# Binder changes against the Micromonospora carrier domain-containing protein

The target was the carrier domain-containing protein from Micromonospora.

Target sequence: MTGLPEPTGLHEPVAAILRDEVLAAVLPGLDVQPTANLFESGADSLALIRLVNRANRVFEVEVDAAAFFQQPTSDVLTRLVVDQLQGGTGPGAAQ

Starting binder: MSKEEKVEEVLEGFTNKDFKVTLIKADGENTFEFTVEAKNEEAVEKAKEVEKIISDIIKEIVAQ

Folding the sequences together gives this model.
Amino acid sequence: MTGLPEPTGLHEPVAAILRDEVLAAVLPGLDVQPTANLFESGADSLALIRLVNRANRVFEVEVDAAAFFQQPTSDVLTRLVVDQLQGGTGPGAAQ
Amino acid sequence: MSKEEKVEEVLEGFTNKDFKVTLIKADGENTFEFTVEAKNEEAVEKAKEVEKIISDIIKEIVAQ
């Protein structure tokens, strides 16, 4: 019952959803490593904001857009989402 | 999509529990003025960083 993964356990499922429902929608056909800078991969600032806006909607969180813009990789976006799910509202599985 | 619409979408992305970002004025596709209002005292210092990031993004959009 308390066997839910710790913070590192959330990273993989959140990353998969970000890839399939956020990145694929905003940047179709972009296939980059999680550590690749999205600006250098062809995204512009509007695309990065769309990633934040869509992630916020999908996960019902408020990602720190300024933090994302400092190092705009999908790995950072994943970490920002995980941080919100664990620090603010929780995943909704708690009582 | 117009530059004003792009700017509005950007400002929405920075609006959250800590910041309210509002487009004040749009003059065609060359001039956009905005405000960043900190919603709590802890956000006041970061509001300056947010303003700088948004200004740089708007310059990028205007230059397109």
């Amino acid at each position: 019952m308390t066997g839910l993964p710790e913070p590192t356990g959330l990273h993989e499922p959140v990353a998969a959803i970000l890839r399939d429902e956020v990145l694929a929608a905003v940047l179709p056909g972009l296939d980059v490593q999680p550590t690749a800078n999205l600006f250098e991969s062809g995204a512009d600032s509007l695309a990065l904001i769309r990633l934040v806006n869509r992630a916020n909607r999908v996960f019902e969180v408020e990602v720190d857009a300024a933090a994302f813009f400092q190092q705009p990789t999908s790995d950072v976006l994943t970490r920002l989402v995980v941080d919100q799910l664990q620090g603010g509202t929780g995943p909704g599985a708690a009582q | 999509m117009s530059k004003e619409e792009k700017v509005e979408e950007v400002l929405e992305g920075f609006t959250n529990k800590d910041f309210k970002v509002t487009l004040i004025k749009a003059d065609g596709e060359n001039t956009f003025e905005f405000t960043v209002e900190a919603k709590n005292e802890e956000a006041v210092e970061k509001a300056k960083e947010v303003e700088k990031i948004i200004s740089d993004i708007i310059k990028e959009i205007v230059a397109q």

All structures and binding effects described here, however plausible, were computed rather than measured.

## G to Y at position 13, Q to H at position 64

Binder G13, in the first helix, grazed target I49, N53 and A65, while the binder's terminal Q64 brushed target D44. Predicted binding was far weaker than at the start, with no reliable pose. Tyrosine may have been too large for position 13, although neither change was tested alone.

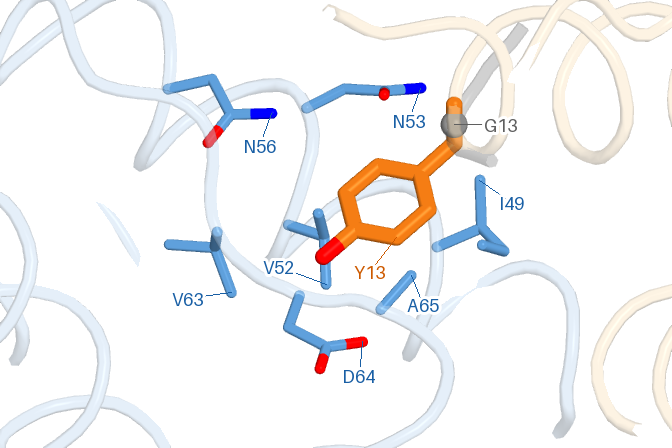
G to Y at position 13, overlaid on the earlier pose near target I49, N53 and A65 (old side chain gray, new orange, target blue). These views use one predicted model apiece and draw its polar contacts as dashes; the text goes by what most predictions agree on, which may be fewer bonds.

## E to Q at position 60

In the second helix, binder E60 lay against target S45 and hydrogen-bonded to its side chain and backbone. The design was predicted to bind more weakly. Glutamine kept only the side-chain bond, suggesting that a carboxylate suited this site better than a neutral amide.

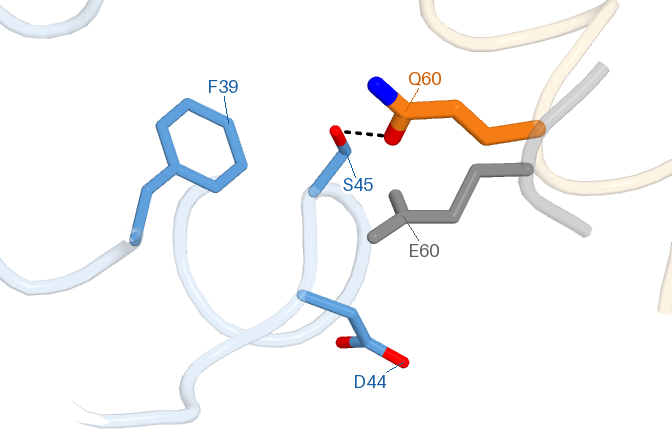
E to Q at position 60, beside target D44 and S45.

## E to L at position 12

Binder E12, in the first helix, had no consistent target contact. Leucine made predicted binding much weaker and left the pose uncertain. The contacts did not explain this.

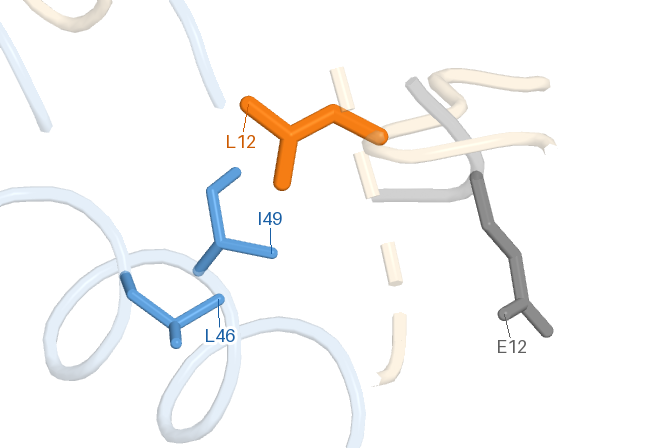
E to L at position 12, overlaid on the earlier pose with target L46 and I49.

## I to R at position 53, I to Q at 57, E to L at 60

Along the binder's second helix, I53 touched target A66 and F69, I57 touched target S45 and F69, and E60 bonded to target S45. Predicted binding became far weaker, and no dependable pose emerged. Placing polar groups against an aromatic ring while removing a hydrogen-bond acceptor probably mismatched both surfaces.

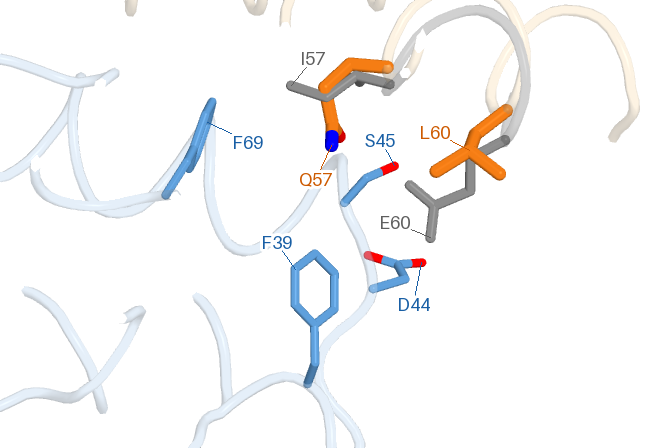
E to L at position 60 and I to Q at 57, near target S45 and F69.

## E to Q at position 49, I to W at 53, I to L at 57

Binder E49 hydrogen-bonded to target Q70, and both isoleucines rested against target F69. This design was predicted to bind much more weakly and could not be placed reliably. Tryptophan may have crowded the interface, but its effect was not isolated.

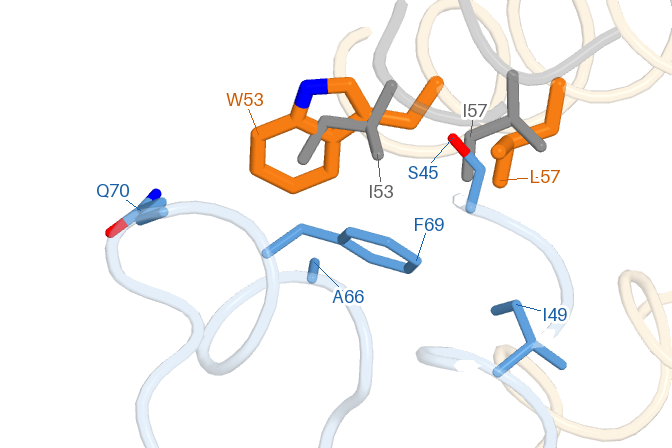
I to W at position 53 and I to L at 57, near target A66 and F69.

## M to A at position 1, E to I at 12, F to Y at 14

Binder M1 grazed target L46 and R50, binder E12 had no regular partner, and binder F14 nestled among target I49, A65, A66 and F69. Much weaker binding was predicted, with an unresolved pose. Burying a hydroxyl in that nonpolar patch was one possible cost, though replacing E12 alone had already been unfavorable.

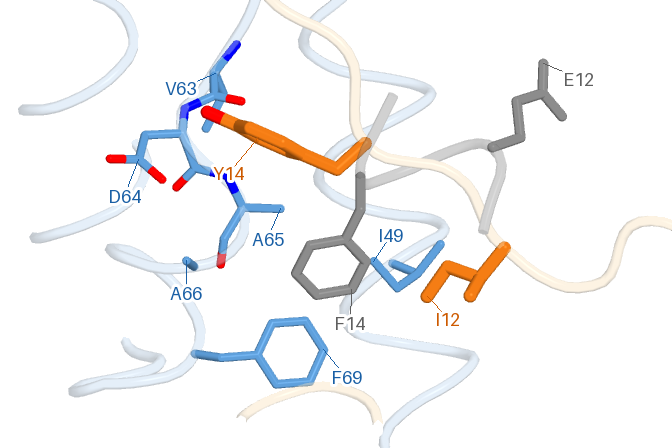
F to Y at position 14 and E to I at 12, overlaid on the earlier pose near target I49, A65 and F69.

## E to W at position 9, E to Q at 49, I to M at 57

Binder E9 touched target L46 and formed a salt bridge with target R50. Binder E49 bonded to target Q70, and binder I57 met target S45 and F69. Predicted binding was far weaker, without a trustworthy pose. Losing the charge opposite the arginine plausibly contributed.

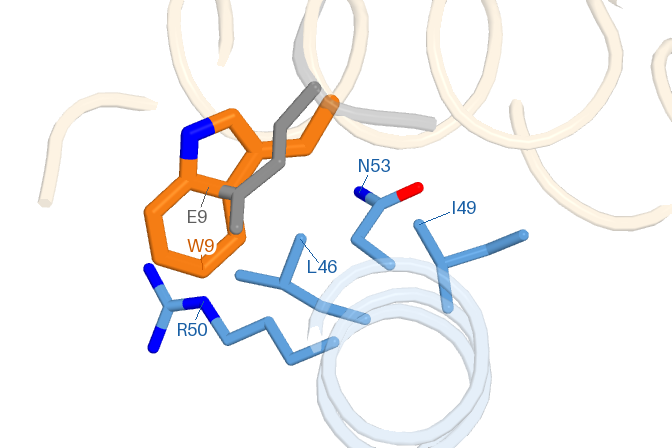
E to W at position 9, overlaid on the earlier pose near target L46 and R50.

## V to W at position 10

Binder V10, in the first helix, sat against target I49. With tryptophan, the design was predicted to bind far more weakly and had no clear placement. A space suited to valine probably could not hold an indole ring.

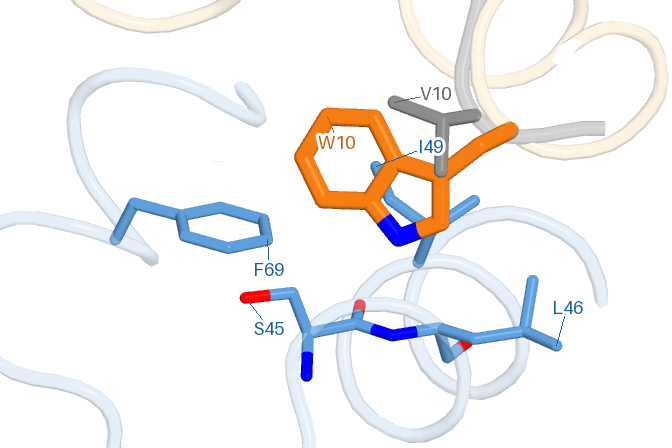
V to W at position 10, overlaid on the earlier pose near target I49 and F69.

## M to Y at position 1

The binder's first residue lightly touched target L46 and R50. Weaker binding was predicted. Tyrosine brushed only R50, and binder E60 lost its bond to the target S45 backbone, perhaps through a small shift in docking.

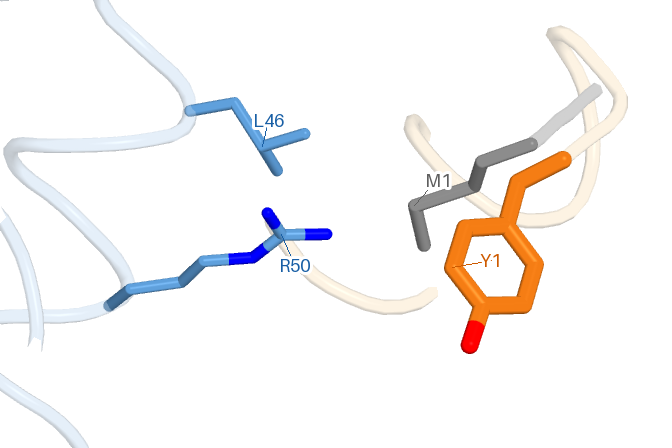
M to Y at position 1, near target L46 and R50.

## E to I at position 9, I to R at 57, E to I at 60

Binder E9 and E60 made polar contacts with target R50 and S45, respectively, while binder I57 adjoined target S45 and F69. Predicted binding was much weaker, and the pose was uncertain. Removing two polar anchors and adding charge to a nonpolar contact could each have contributed.

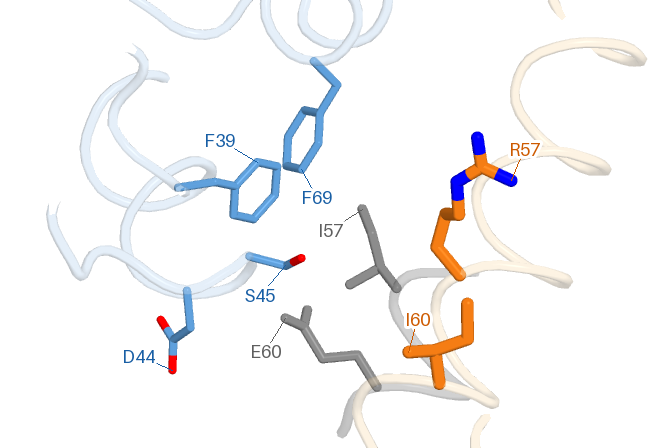
I to R at position 57 and E to I at 60, overlaid on the earlier pose near target S45 and F69.

## E to T at position 60, Q to H at position 64

Binder E60 bonded to target S45, and binder Q64 skimmed target D44. The design was predicted to bind far more weakly, so the starting sequence remained the running best. Neither new residue held a target contact, and binder E9 exchanged target L46 for a backbone hydrogen bond with target N53. Threonine was probably too short to reach the serine.

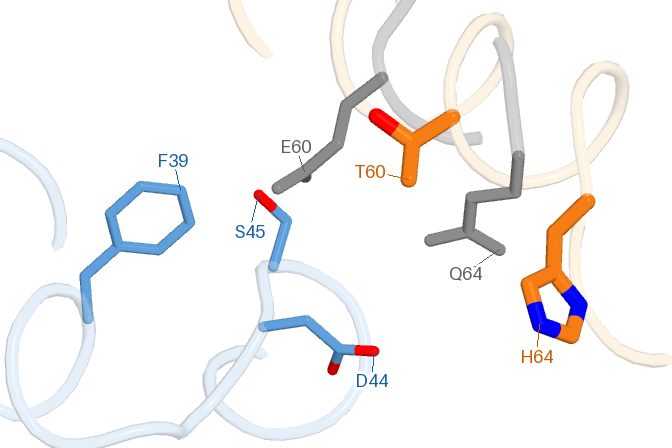
E to T at position 60 and Q to H at 64, near target D44 and S45.

## K to L at position 6, L to M at position 11

In the first helix, binder K6 leaned on target L46, while binder L11 had no lasting target contact. This design was predicted to bind more tightly and became the running best. Binder L6 kept the L46 contact, and M11 stayed off the interface. Target N53 gained a contact with binder E12 and backbone hydrogen bonds with binder E9 and G13, while E9 left target L46. Pairing two leucines may have settled the helix, but neither change could be credited separately.

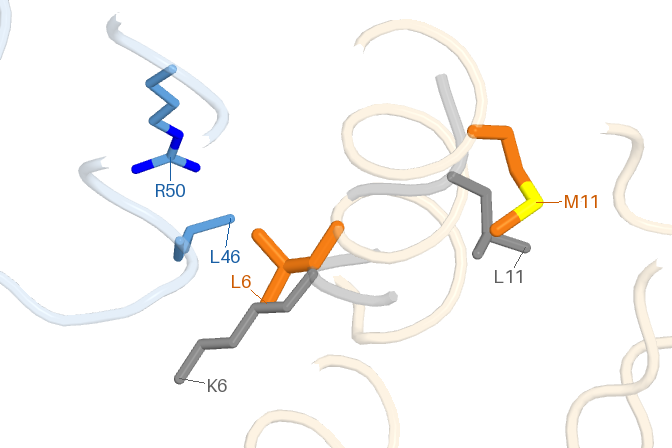
K to L at position 6 and L to M at 11, with target L46 and R50.

## I to F at position 53

Binder I53 lay against target A66 and F69. Predicted binding was weaker than for the running best. Phenylalanine touched the same residues, so the contacts gave no explanation, though its ring may have fitted less comfortably.

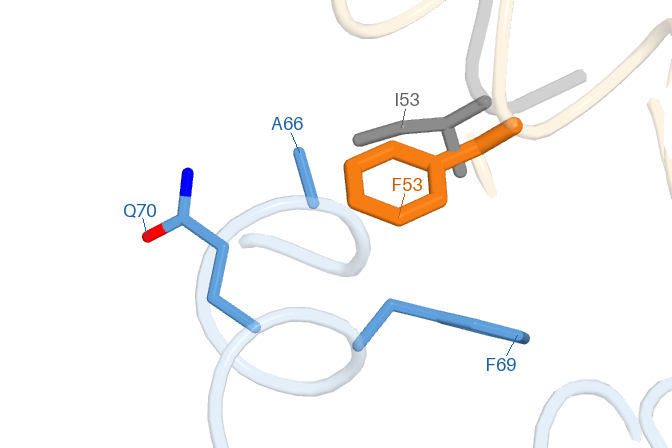
I to F at position 53, near target A66 and F69.

## E to Q at position 9, F to Y at 14, E to N at 42

Binder E9 engaged target R50 and N53, binder F14 occupied the nonpolar patch, and binder E42 had no stable target contact. Far weaker binding was predicted. The binder docked differently, with its Y14 against target F59 and L85 and bonded to the F59 backbone, and its Q9 grazing target T8, L10, L85 and Q86. The lost charge and added hydroxyl may have disfavored the original site.

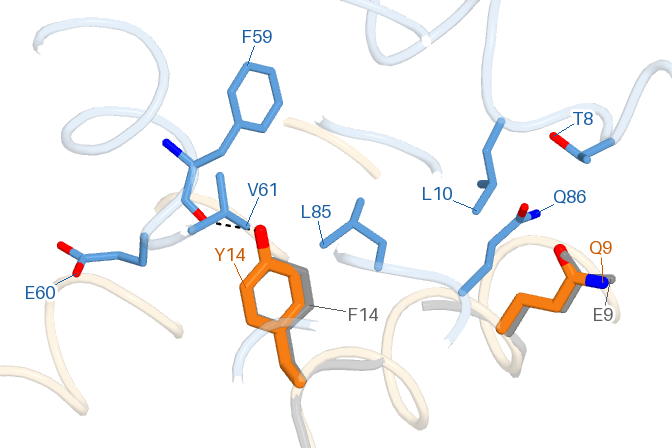
F to Y at position 14 and E to Q at 9, with the old binder overlaid on the new pose near target F59 and L85.

## M to P at position 1, V to A at 21, N to D at 30

Binder M1 brushed target R50, while V21 and N30, on the binder's strands, made no persistent target contact. Predicted binding was stronger, and all three changes were carried forward. Proline still only brushed R50 and the other two gained no partners, leaving the improvement unexplained.

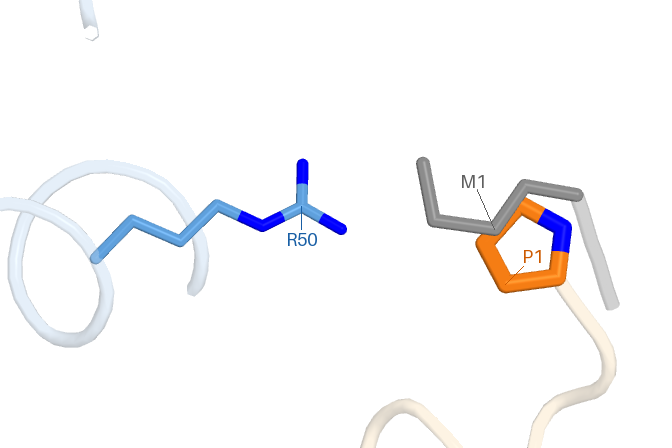
M to P at position 1, beside target R50.

## E to S at position 49

Binder E49 hydrogen-bonded to target Q70. Predicted binding was essentially unchanged, and the running best kept glutamate. Serine lost the contact, and binder N16 lost a bond to the target V63 backbone, suggesting that neither interaction was essential.

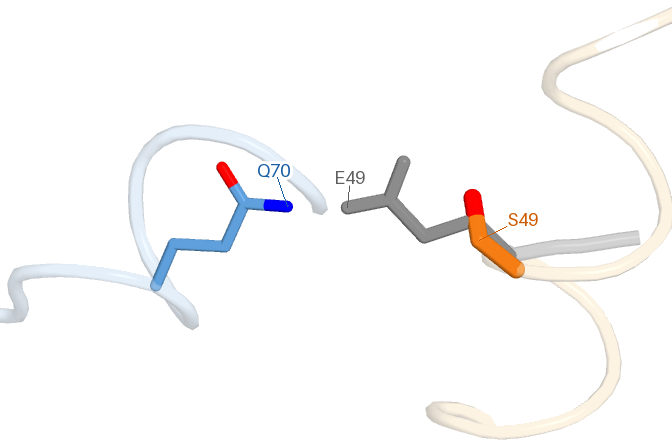
E to S at position 49, beside target Q70.

## E to D at position 12, E to Q at 49, E to D at 60

Binder E12 now touched target N53 and formed a salt bridge with target R57, while binder E49 and E60 bonded to target Q70 and S45, respectively. The design was predicted to bind much more weakly. Binder D60 kept its bond, but D12 and Q49 merely grazed target N53 and Q70. Since the Q70 bond had seemed dispensable, the shorter acids were likelier causes, particularly D12 with its lost salt bridge.

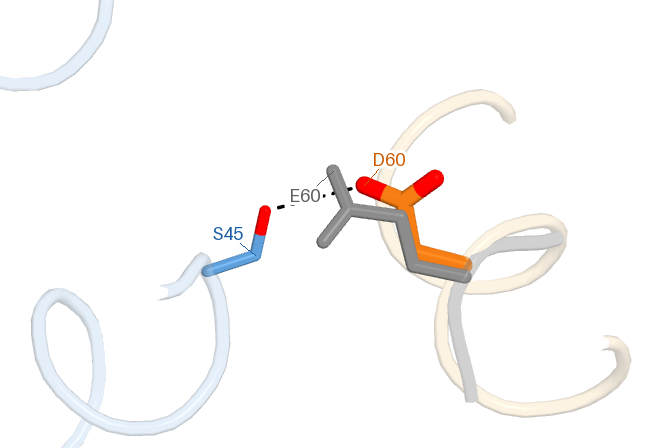
E to D at position 60, beside target S45.

## N to Y at position 16

Binder N16, in a loop, touched target E62 and bonded to the target V63 backbone. Predicted binding was far weaker. Tyrosine spread across target E62, V63 and D64 and hydrogen-bonded to D64, but binder F14 lost target A66. The larger residue may have made its contacts at the expense of central packing.

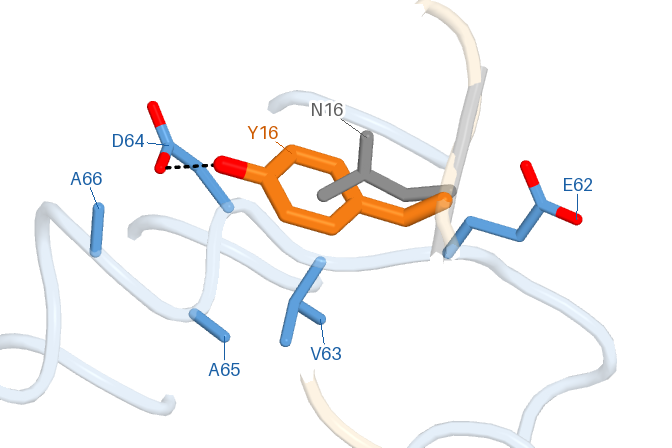
N to Y at position 16, near target E62, V63 and D64.

## G to A at position 13

Binder G13 made a backbone hydrogen bond with target N53. The alanine design was predicted to bind more tightly and was retained. It preserved that bond and added contacts with target I49 and V52. A methyl group probably filled a gap too small for tyrosine, and alanine also favors helices more than glycine does.

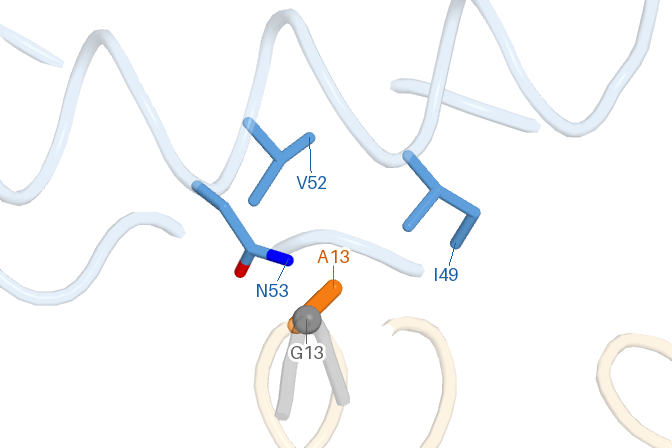
G to A at position 13, near target I49, V52 and N53.

## The combined changes and the target's preferences

The best design combined M to P at position 1, K to L at 6, L to M at 11, G to A at 13, V to A at 21 and N to D at 30. It was predicted to bind far more tightly than the start, with a confidently modelled interface.

Final binder: PSKEELVEEVMEAFTNKDFKATLIKADGEDTFEFTVEAKNEEAVEKAKEVEKIISDIIKEIVAQ

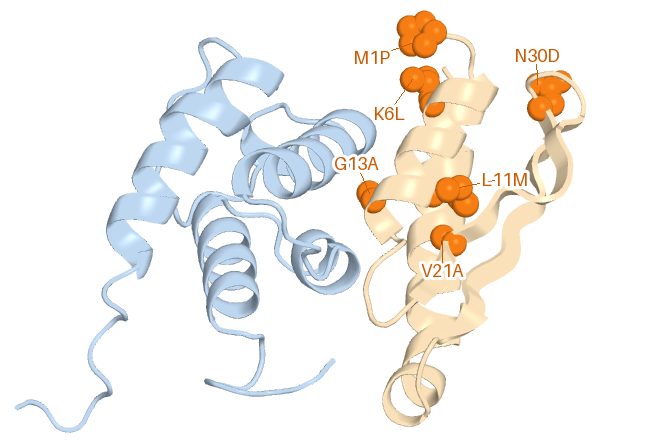
The final complex, with the target pale blue, the binder pale orange and changed side chains as orange spheres.

The predictions favored a closely fitted nonpolar center: binder V10, A13 and F14 around target I49, and binder F14, I53 and I57 around target F69. Leucine at binder position 6 appeared to suit target L46, although it was never tested alone. Around this center, the favored design kept glutamates at binder positions 9, 12 and 60, facing target R50, R57 and S45, and a compact asparagine at 16. Binder position 49 tolerated serine, while the contacts of binder K17 and K46 with target E62 and D64 went untested.

The predictions disfavored aromatic replacements at binder positions 1, 10, 16 and 53, and loss of the acid at 12 or 60. Combined changes also cautioned against tyrosine at 13 or 14 and against replacing E9 or I57. Added size at the center was favored only as a single methyl group at position 13.